A largely helical protein surface that mixes charged side chains with small hydrophobic patches poses a problem of balance: a binder must cover nonpolar atoms without stranding the charges beside them. Here the target is a Crp/Fnr family transcriptional regulator from Gammaproteobacteria, possibly a single domain of it, and the binder is a nanobody. All structures and binding outcomes come from prediction, and none from experiment.

Target sequence: MEMLNLNKGRKQSAELVKLFEQLDAPSRRSLLDYAQWLAERGGRRTDEAEPDAPTRPLDIPRPESESVIKAIKRLSATYPMIDRGKLFNQTSTLMTQHVMQGREAADIIDELEALFRAEFEKLEGAE

Starting nanobody: QVQLQESGGGLEQPGGSLRLSCATSGVGYKIKLIGWYRQAPGKQRELVATFIGELLIRYADFVEGRFTISRDNAKNTVYLQMNGLRPEDTAVYYCHAIAKRYGSLPLETYWGQGTQVTVSS

In silico complex, binder last:
Amino acid sequence: MEMLNLNKGRKQSAELVKLFEQLDAPSRRSLLDYAQWLAERGGRRTDEAEPDAPTRPLDIPRPESESVIKAIKRLSATYPMIDRGKLFNQTSTLMTQHVMQGREAADIIDELEALFRAEFEKLEGAE
Amino acid sequence: QVQLQESGGGLEQPGGSLRLSCATSGVGYKIKLIGWYRQAPGKQRELVATFIGELLIRYADFVEGRFTISRDNAKNTVYLQMNGLRPEDTAVYYCHAIAKRYGSLPLETYWGQGTQVTVSS
């Protein structure tokens, strides 16, 4: 019964609002943009008709400066063969290291790039 | 250029244990991801365990809590503790790293030479 999760949704919403309130204005905008991007299809739809995803990473250049959230969106676009939600736990943990533990965005983005590249390499080997 | 040297492979019985080591060497790099892959005969190479950055760890599902990845930054070494070994763990185990050379934007992937693990009665 999905409707019985109202209390769980309220707790998750409160946690999100608390995190959002700790962000500066550009980071708040990026989080809203990322949330909108996730919501545009109601999450992933695995069995609907869709065009074939590219089998190779796209050539999207890394900006000289970007937020961690913008980097996650860019990397998701760079690696369309990787399911959007596949790396959520890892990307969320890295973002928490940036936001809560003060690690610099550039270092976190390097690790995100390595994470997405490693996931692509894993899929390539599994075929 | 990063160099990766594996050691610690060998023959073990089912239920036994082995510890693999991967020593890293080279200057002018920052390792962003490091861990272990394996390749059994006739199969594709597959992830076993990896560090993303210094603290975040990812394990393959088949590990099922039997293997533990760890590191000693003072020795530039990453370990794979393998407990509860099964015959299906028989494979060549490769150290794998993704690193950024100082002054370079592209990440580069590096592989070790591999160390054989054989599990049989």
């Amino acid at each position: 019964m999905e409707m019985l999760n109202l209390n769980k949704g309220r707790k998750q919403s409160a946690e999100l609002v608390k995190l959002f309130e700790q962000l500066d204005a550009p980071s708040r905008r990026s989080l809203l943009d990322y949330a909108q991007w996730l919501a545009e299809r109601g999450g992933r739809r695995t069995d609907e008709a869709e065009p074939d995803a590219p089998t190779r990473p796209l050539d999207i250049p890394r900006p000289e400066s970007e937020s961690v959230i913008k980097a996650i969106k860019r990397l998701s676009a760079t690696y369309p063969m990787i399911d959007r939600g596949k790396l959520f736990n890892q990307t969320s943990t890295l973002m928490t290291q940036h936001v809560m533990q003060g690690r610099e965005a550039a270092d976190i983005i390097d690790e995100l790039e390595a994470l997405f590249r490693a996931e692509f390499e894993k899929l390539e080997g599994a075929e | 250029q990063v160099q990766l040297q594996e050691s610690g492979g060998g023959l073990e019985q089912p239920g036994g244990s082995l510890r693999l080591s991967c020593a890293t060497s080279g200057v002018g790099y920052k390792i962003k991801l490091i861990g272990w892959y394996r390749q059994a005969p006739g199969k594709q190479r597959e992830l076993v365990a990896t560090f993303i950055g210094e603290l975040l760890i990812r394990y393959a599902d088949f590990v099922e809590g039997r293997f533990t990845i760890s590191r000693d930054n003072a020795k530039n070494t990453v370990y794979l503790q393998m407990n509860g070994l099964r015959p299906e763990d028989t494979a060549v185990y490769y150290c794998h790293a993704i690193a950024k050379r100082y002054g370079s934007l592209p990440l580069e992937t590096y592989w070790g030479q591999g160390t054989q693990v054989t599990v049989s009665s």

Numbering runs sequentially along each chain, without an antibody scheme. Every substitution is in the binder, and each step modifies the running best, initially the starting nanobody.

## Step 1: Two CDR3 positions

L107H+T109V is strongly disfavored by the calculation. In the starting binder, Leu107 lies against target Glu113 and Ala114, while Thr109 hydrogen-bonds to target Arg117 and Glu121. Valine resembles threonine in shape but lacks its hydroxyl, a plausible cost. However, the variant has no reliable placement, and the two effects cannot be separated.

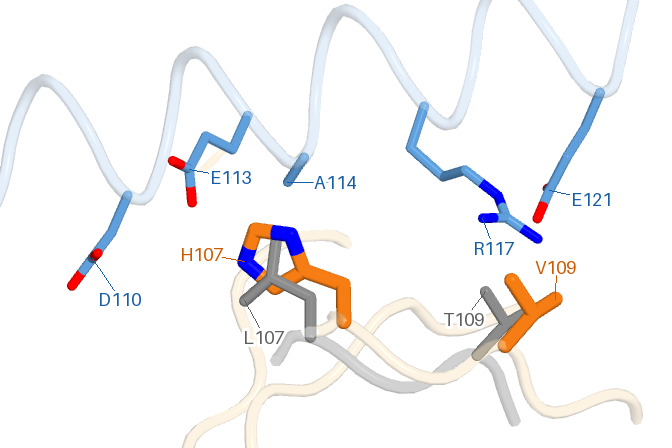
L107H+T109V near target Glu113, Ala114, Arg117 and Glu121, with old side chains gray, new ones orange and target residues blue. Only one of the repeated predictions is pictured each time, with dashes for its possible hydrogen bonds; a bond that most other predictions lack is treated as absent in the text.

## Step 2: CDR1 and CDR2 together

The calculation favors L33Y+R58N, which becomes the running best. In CDR1, Tyr33 keeps leucine's contacts with target Ala114 and Ala118 and also reaches Leu115. In CDR2, replacing Arg58 sacrifices a salt bridge to target Glu119 but removes a positive charge near target Lys86 and Lys122. Broader packing, reduced repulsion or both may account for the gain.

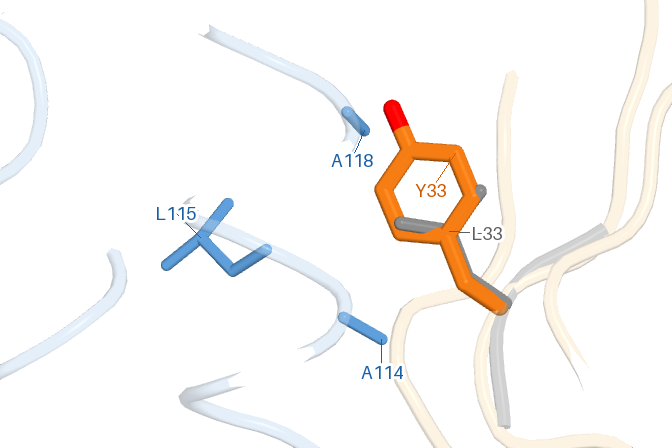
L33Y beside target Ala114, Leu115 and Ala118.

## Step 3: Position 32 in CDR1

K32I is favored and carried forward. The binder's Lys32 forms a salt bridge with target Asp110, whereas isoleucine rests against Asp110, Glu111 and Ala114. Wider nonpolar contact apparently outweighs the ion pair, perhaps because binder Lys100 already pairs with that aspartate.

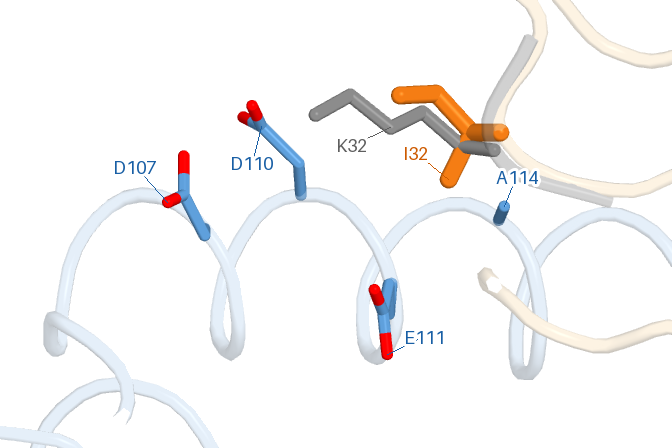
K32I with target Asp107, Asp110, Glu111 and Ala114.

## Step 4: Position 52 in CDR2

I52P is disfavored, so isoleucine stays. The binder's Ile52 only grazes target Gln90, Leu94, Glu111 and Leu115, and proline makes no lasting contact. A hydrogen bond from framework Gln44 to the backbone of target Gly125 also disappears. Proline's constrained backbone may shift how the nanobody sits.

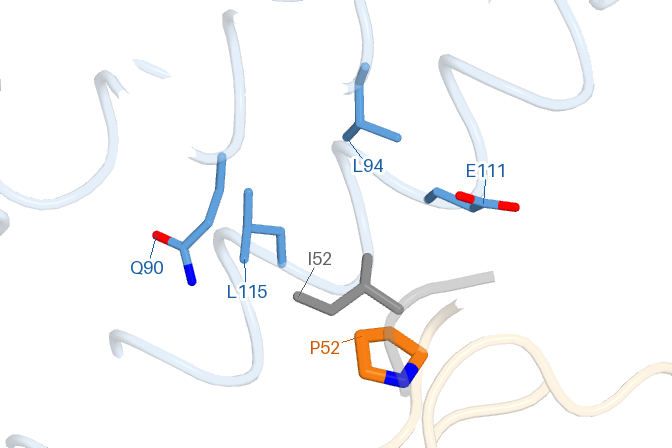
I52P near target Gln90, Leu94, Glu111 and Leu115.

## Step 5: Positions 100 and 107 in CDR3

With K100R+L107Q, the calculation favors the variant, and both substitutions are kept. Binder Arg100 preserves the salt bridge to target Asp110 and, like lysine, sits near the positive target Arg62. Gln107 retains contact with target Glu113 and Ala114 while adding hydrogen bonds to the backbone of Asp110 and Ala114, which leucine's side chain cannot make. Elsewhere, binder Lys30 gains a salt bridge to Asp110. The new polar contacts suggest an explanation, though neither substitution is tested alone.

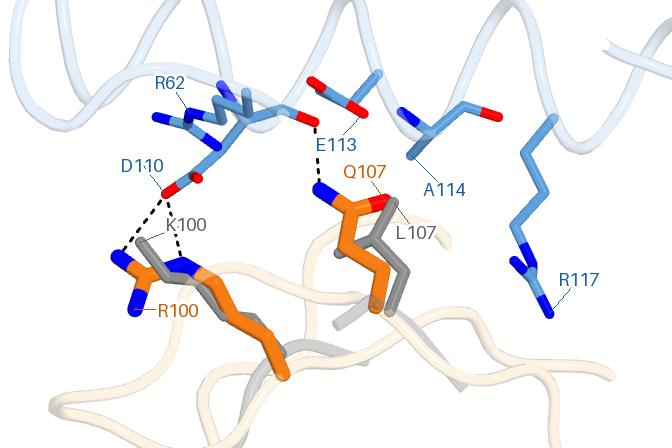
K100R+L107Q among target Arg62, Asp110, Glu113, Ala114 and Arg117.

## Step 6: Positions 98 and 107 in CDR3

I98A+Q107N is heavily disfavored. In the running best, Ile98 covers target Ala114, Arg117 and Ala118. Alanine would cover less, and asparagine, a methylene shorter than glutamine, may fall short of the target backbone. Both ideas remain conjecture, since the model cannot place this variant with confidence.

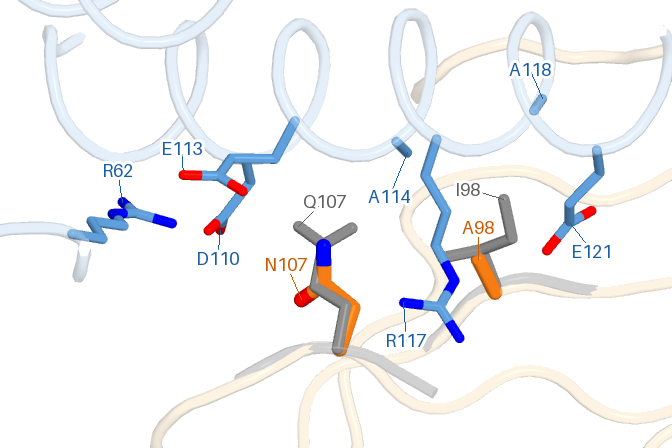
I98A+Q107N laid onto the earlier design's pose, near target Asp110, Ala114, Arg117 and Ala118.

## Step 7: Positions 33 and 108

The calculation strongly disfavors Y33W+E108P. No dependable binding arrangement emerges. Tryptophan may be too bulky where binder Tyr33 meets target Ala114, Leu115 and Ala118. Binder Glu108 only brushes target Arg117, but a proline there could distort CDR3 between the well-connected positions 107 and 109.

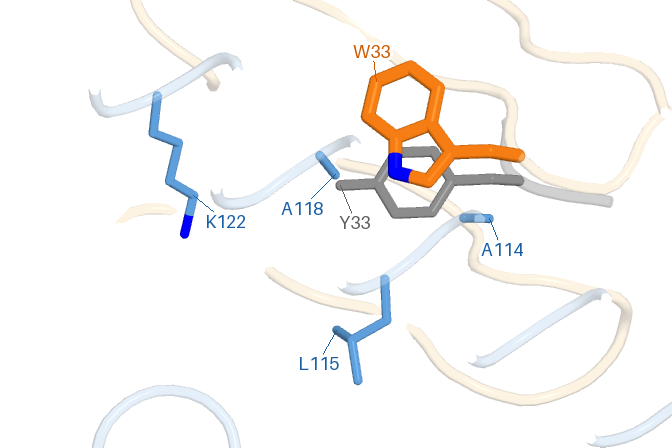
Y33W near target Ala114, Leu115, Ala118 and Lys122.

## Step 8: Positions 56 and 105

L56N+L105Y is favored, giving a new running best. In CDR2, Asn56 trades leucine's packing against target Gln90, Thr93 and Leu94 for a hydrogen bond to Gln97. In CDR3, Tyr105 maintains contact with target Arg62 and adds a hydrogen bond to the backbone of Glu64, in the same loop. Either new bond could contribute.

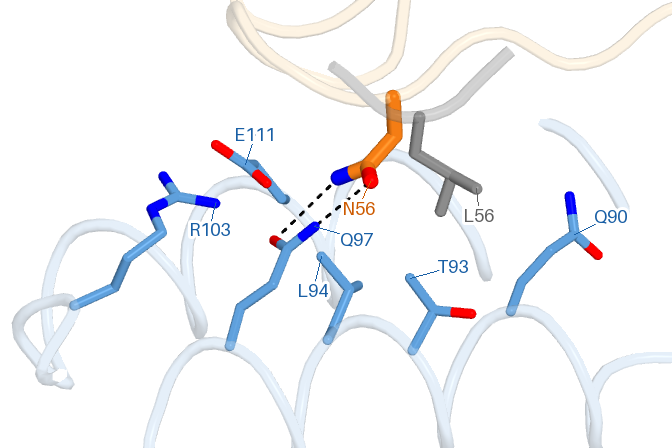
L56N near target Gln90, Thr93, Leu94 and Gln97.

## Step 9: Positions 54 and 109

E54L+T109Y is disfavored and set aside. The binder's Glu54 has only marginal contact with target Glu111, and leucine finds no stable partner. Tyr109 leans on target Arg117 but loses threonine's hydrogen bonds to Arg117 and Glu121. Binder Ile98 and Gln107 also shed contacts, suggesting that the ring displaces CDR3.

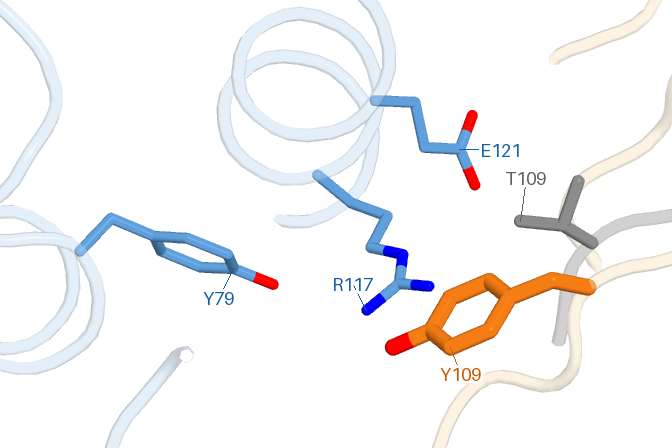
T109Y with target Tyr79, Arg117 and Glu121.

## Step 10: The isoleucines at 32 and 98

For I32R+I98L, the calculation is sharply unfavorable. The variant's placement is uncertain. Both binder isoleucines touch target Ala114 in the running best. Arginine restores a charge where isoleucine was preferred to lysine, while leucine moves a branch point and may fit the helix less closely. Either could be responsible.

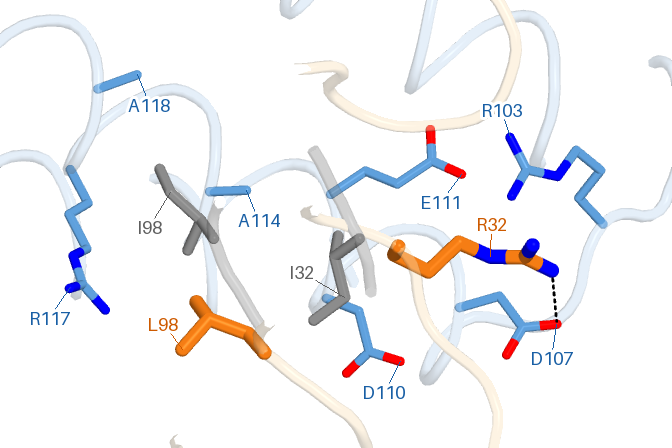
I32R+I98L near target Asp110, Glu111, Ala114, Arg117 and Ala118.

## Step 11: Position 105 in CDR3

Y105D is strongly disfavored. The binder loses tyrosine's contact with target Arg62 and its hydrogen bond to the Glu64 backbone. Aspartate might seem a natural partner for arginine, yet it merely skims target Glu113, another acid. Binder Leu47 and Arg100 lose packing too. This position seems to need reach and surface area more than negative charge.

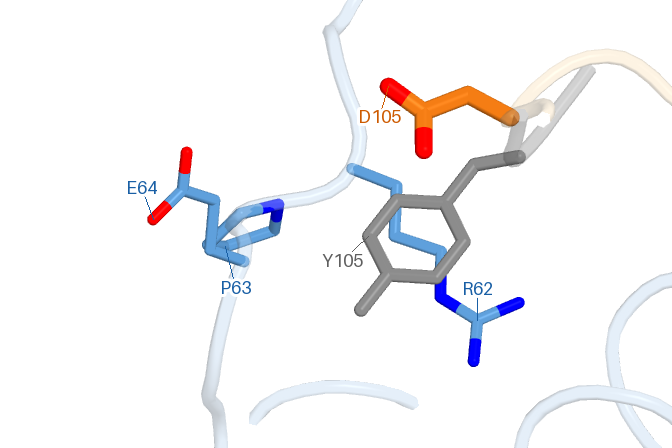
Y105D beside target Arg62, Pro63 and Glu64.

## Step 12: Positions 32 and 107

The calculation weighs heavily against I32V+Q107D. It yields no trustworthy complex, so explanations are tentative. Valine offers less packing surface than binder Ile32. Aspartate cannot donate hydrogen bonds as the amide of Gln107 does, and it would bring negative charge near target Asp110 and Glu113.

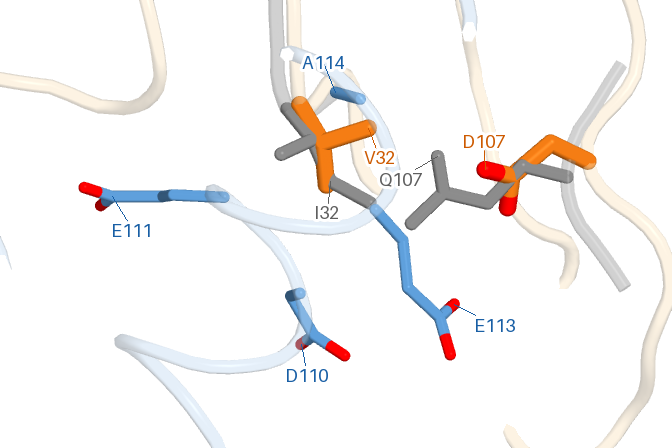
I32V+Q107D near target Asp110, Glu111, Glu113 and Ala114.

## Step 13: Positions 100 and 109 in CDR3

R100V+T109W is disfavored by a wide margin. Valine cannot reproduce the salt bridge from binder Arg100 to target Asp110, and tryptophan puts a large ring where Thr109 bridges target Arg117 and Glu121. With the binder's position unresolved, neither change can be singled out.

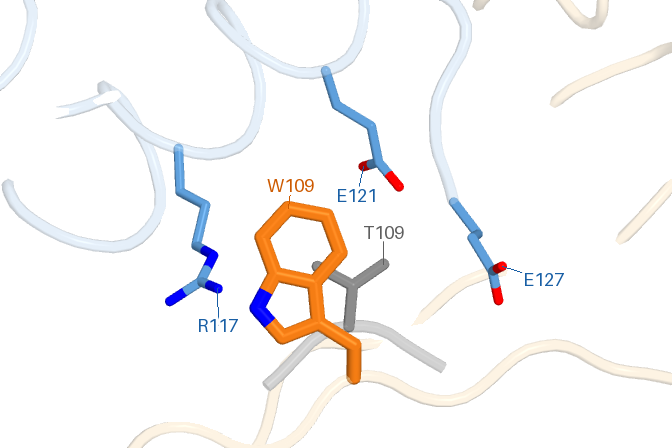
T109W near target Arg117, Glu121 and Glu127.

## Step 14: Position 55 in CDR2

L55Q leaves the calculation essentially indifferent, and the running best is unchanged. Binder Leu55 rests against target Arg103, while glutamine makes no persistent contact. That packing therefore appears to contribute little.

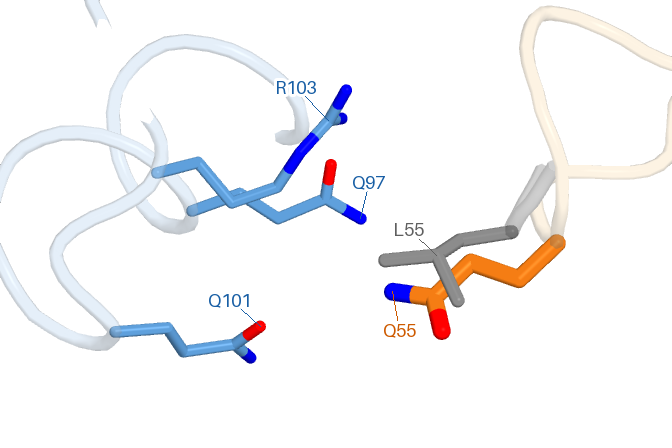
L55Q near target Gln97, Gln101 and Arg103.

## Step 15: Positions 55 and 109

L55Q+T109H is strongly disfavored by the calculation. Because L55Q alone makes little difference, histidine is the likely cause. Binder His109 still hydrogen-bonds to target Arg117 and Glu121, but Ile98 loses its packing against Arg117, and Gln107 its backbone hydrogen bond to that residue. A larger side chain can apparently preserve its own bonds while disrupting its neighbors'.

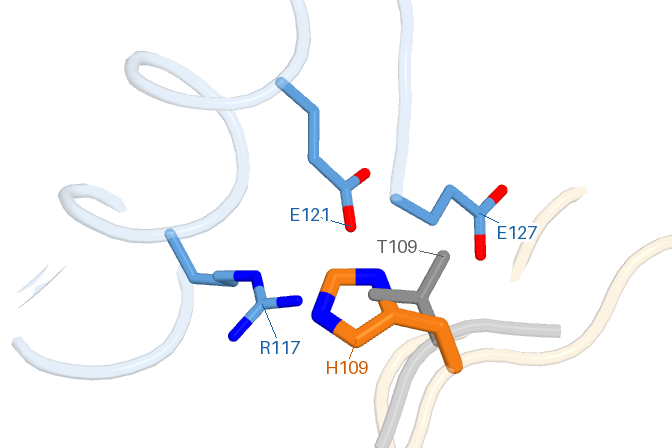
T109H with target Arg117, Glu121 and Glu127.

## What the site asks of a binder

The overall best is the design from step 8, which the calculation strongly favors over the start and places with confidence. It carries K32I, L33Y, L56N, R58N, K100R, L105Y and L107Q.

Final nanobody: QVQLQESGGGLEQPGGSLRLSCATSGVGYKIIYIGWYRQAPGKQRELVATFIGELNINYADFVEGRFTISRDNAKNTVYLQMNGLRPEDTAVYYCHAIARRYGSYPQETYWGQGTQVTVSS

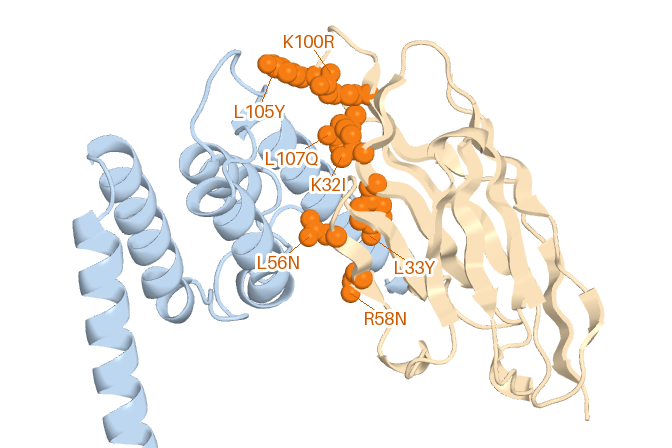
The whole final complex, with the target pale blue, the binder pale orange and side chains that differ from the start as orange spheres.

The predictions favor a binder that covers target Ala114 and Ala118 with well-fitted, largely nonpolar side chains, here Ile32, Tyr33 and Ile98. Around this patch, they favor polar partners: binder Lys30 and Arg100 for target Asp110, an amide with the reach of Gln107 for the helix backbone, and a compact Thr109, alongside His96, for the target's Arg117 and Glu121 region. At the edges, binder Tyr105 engages the target's Arg62 loop and Asn56 reaches target Gln97, while binder position 55 tolerates glutamine.

The predictions argue against proline at binder position 52, aspartate at 105 and rings at 109. Shortening Gln107, replacing Ile98 or enlarging Tyr33 also looks risky, although those changes appear only in pairs with others.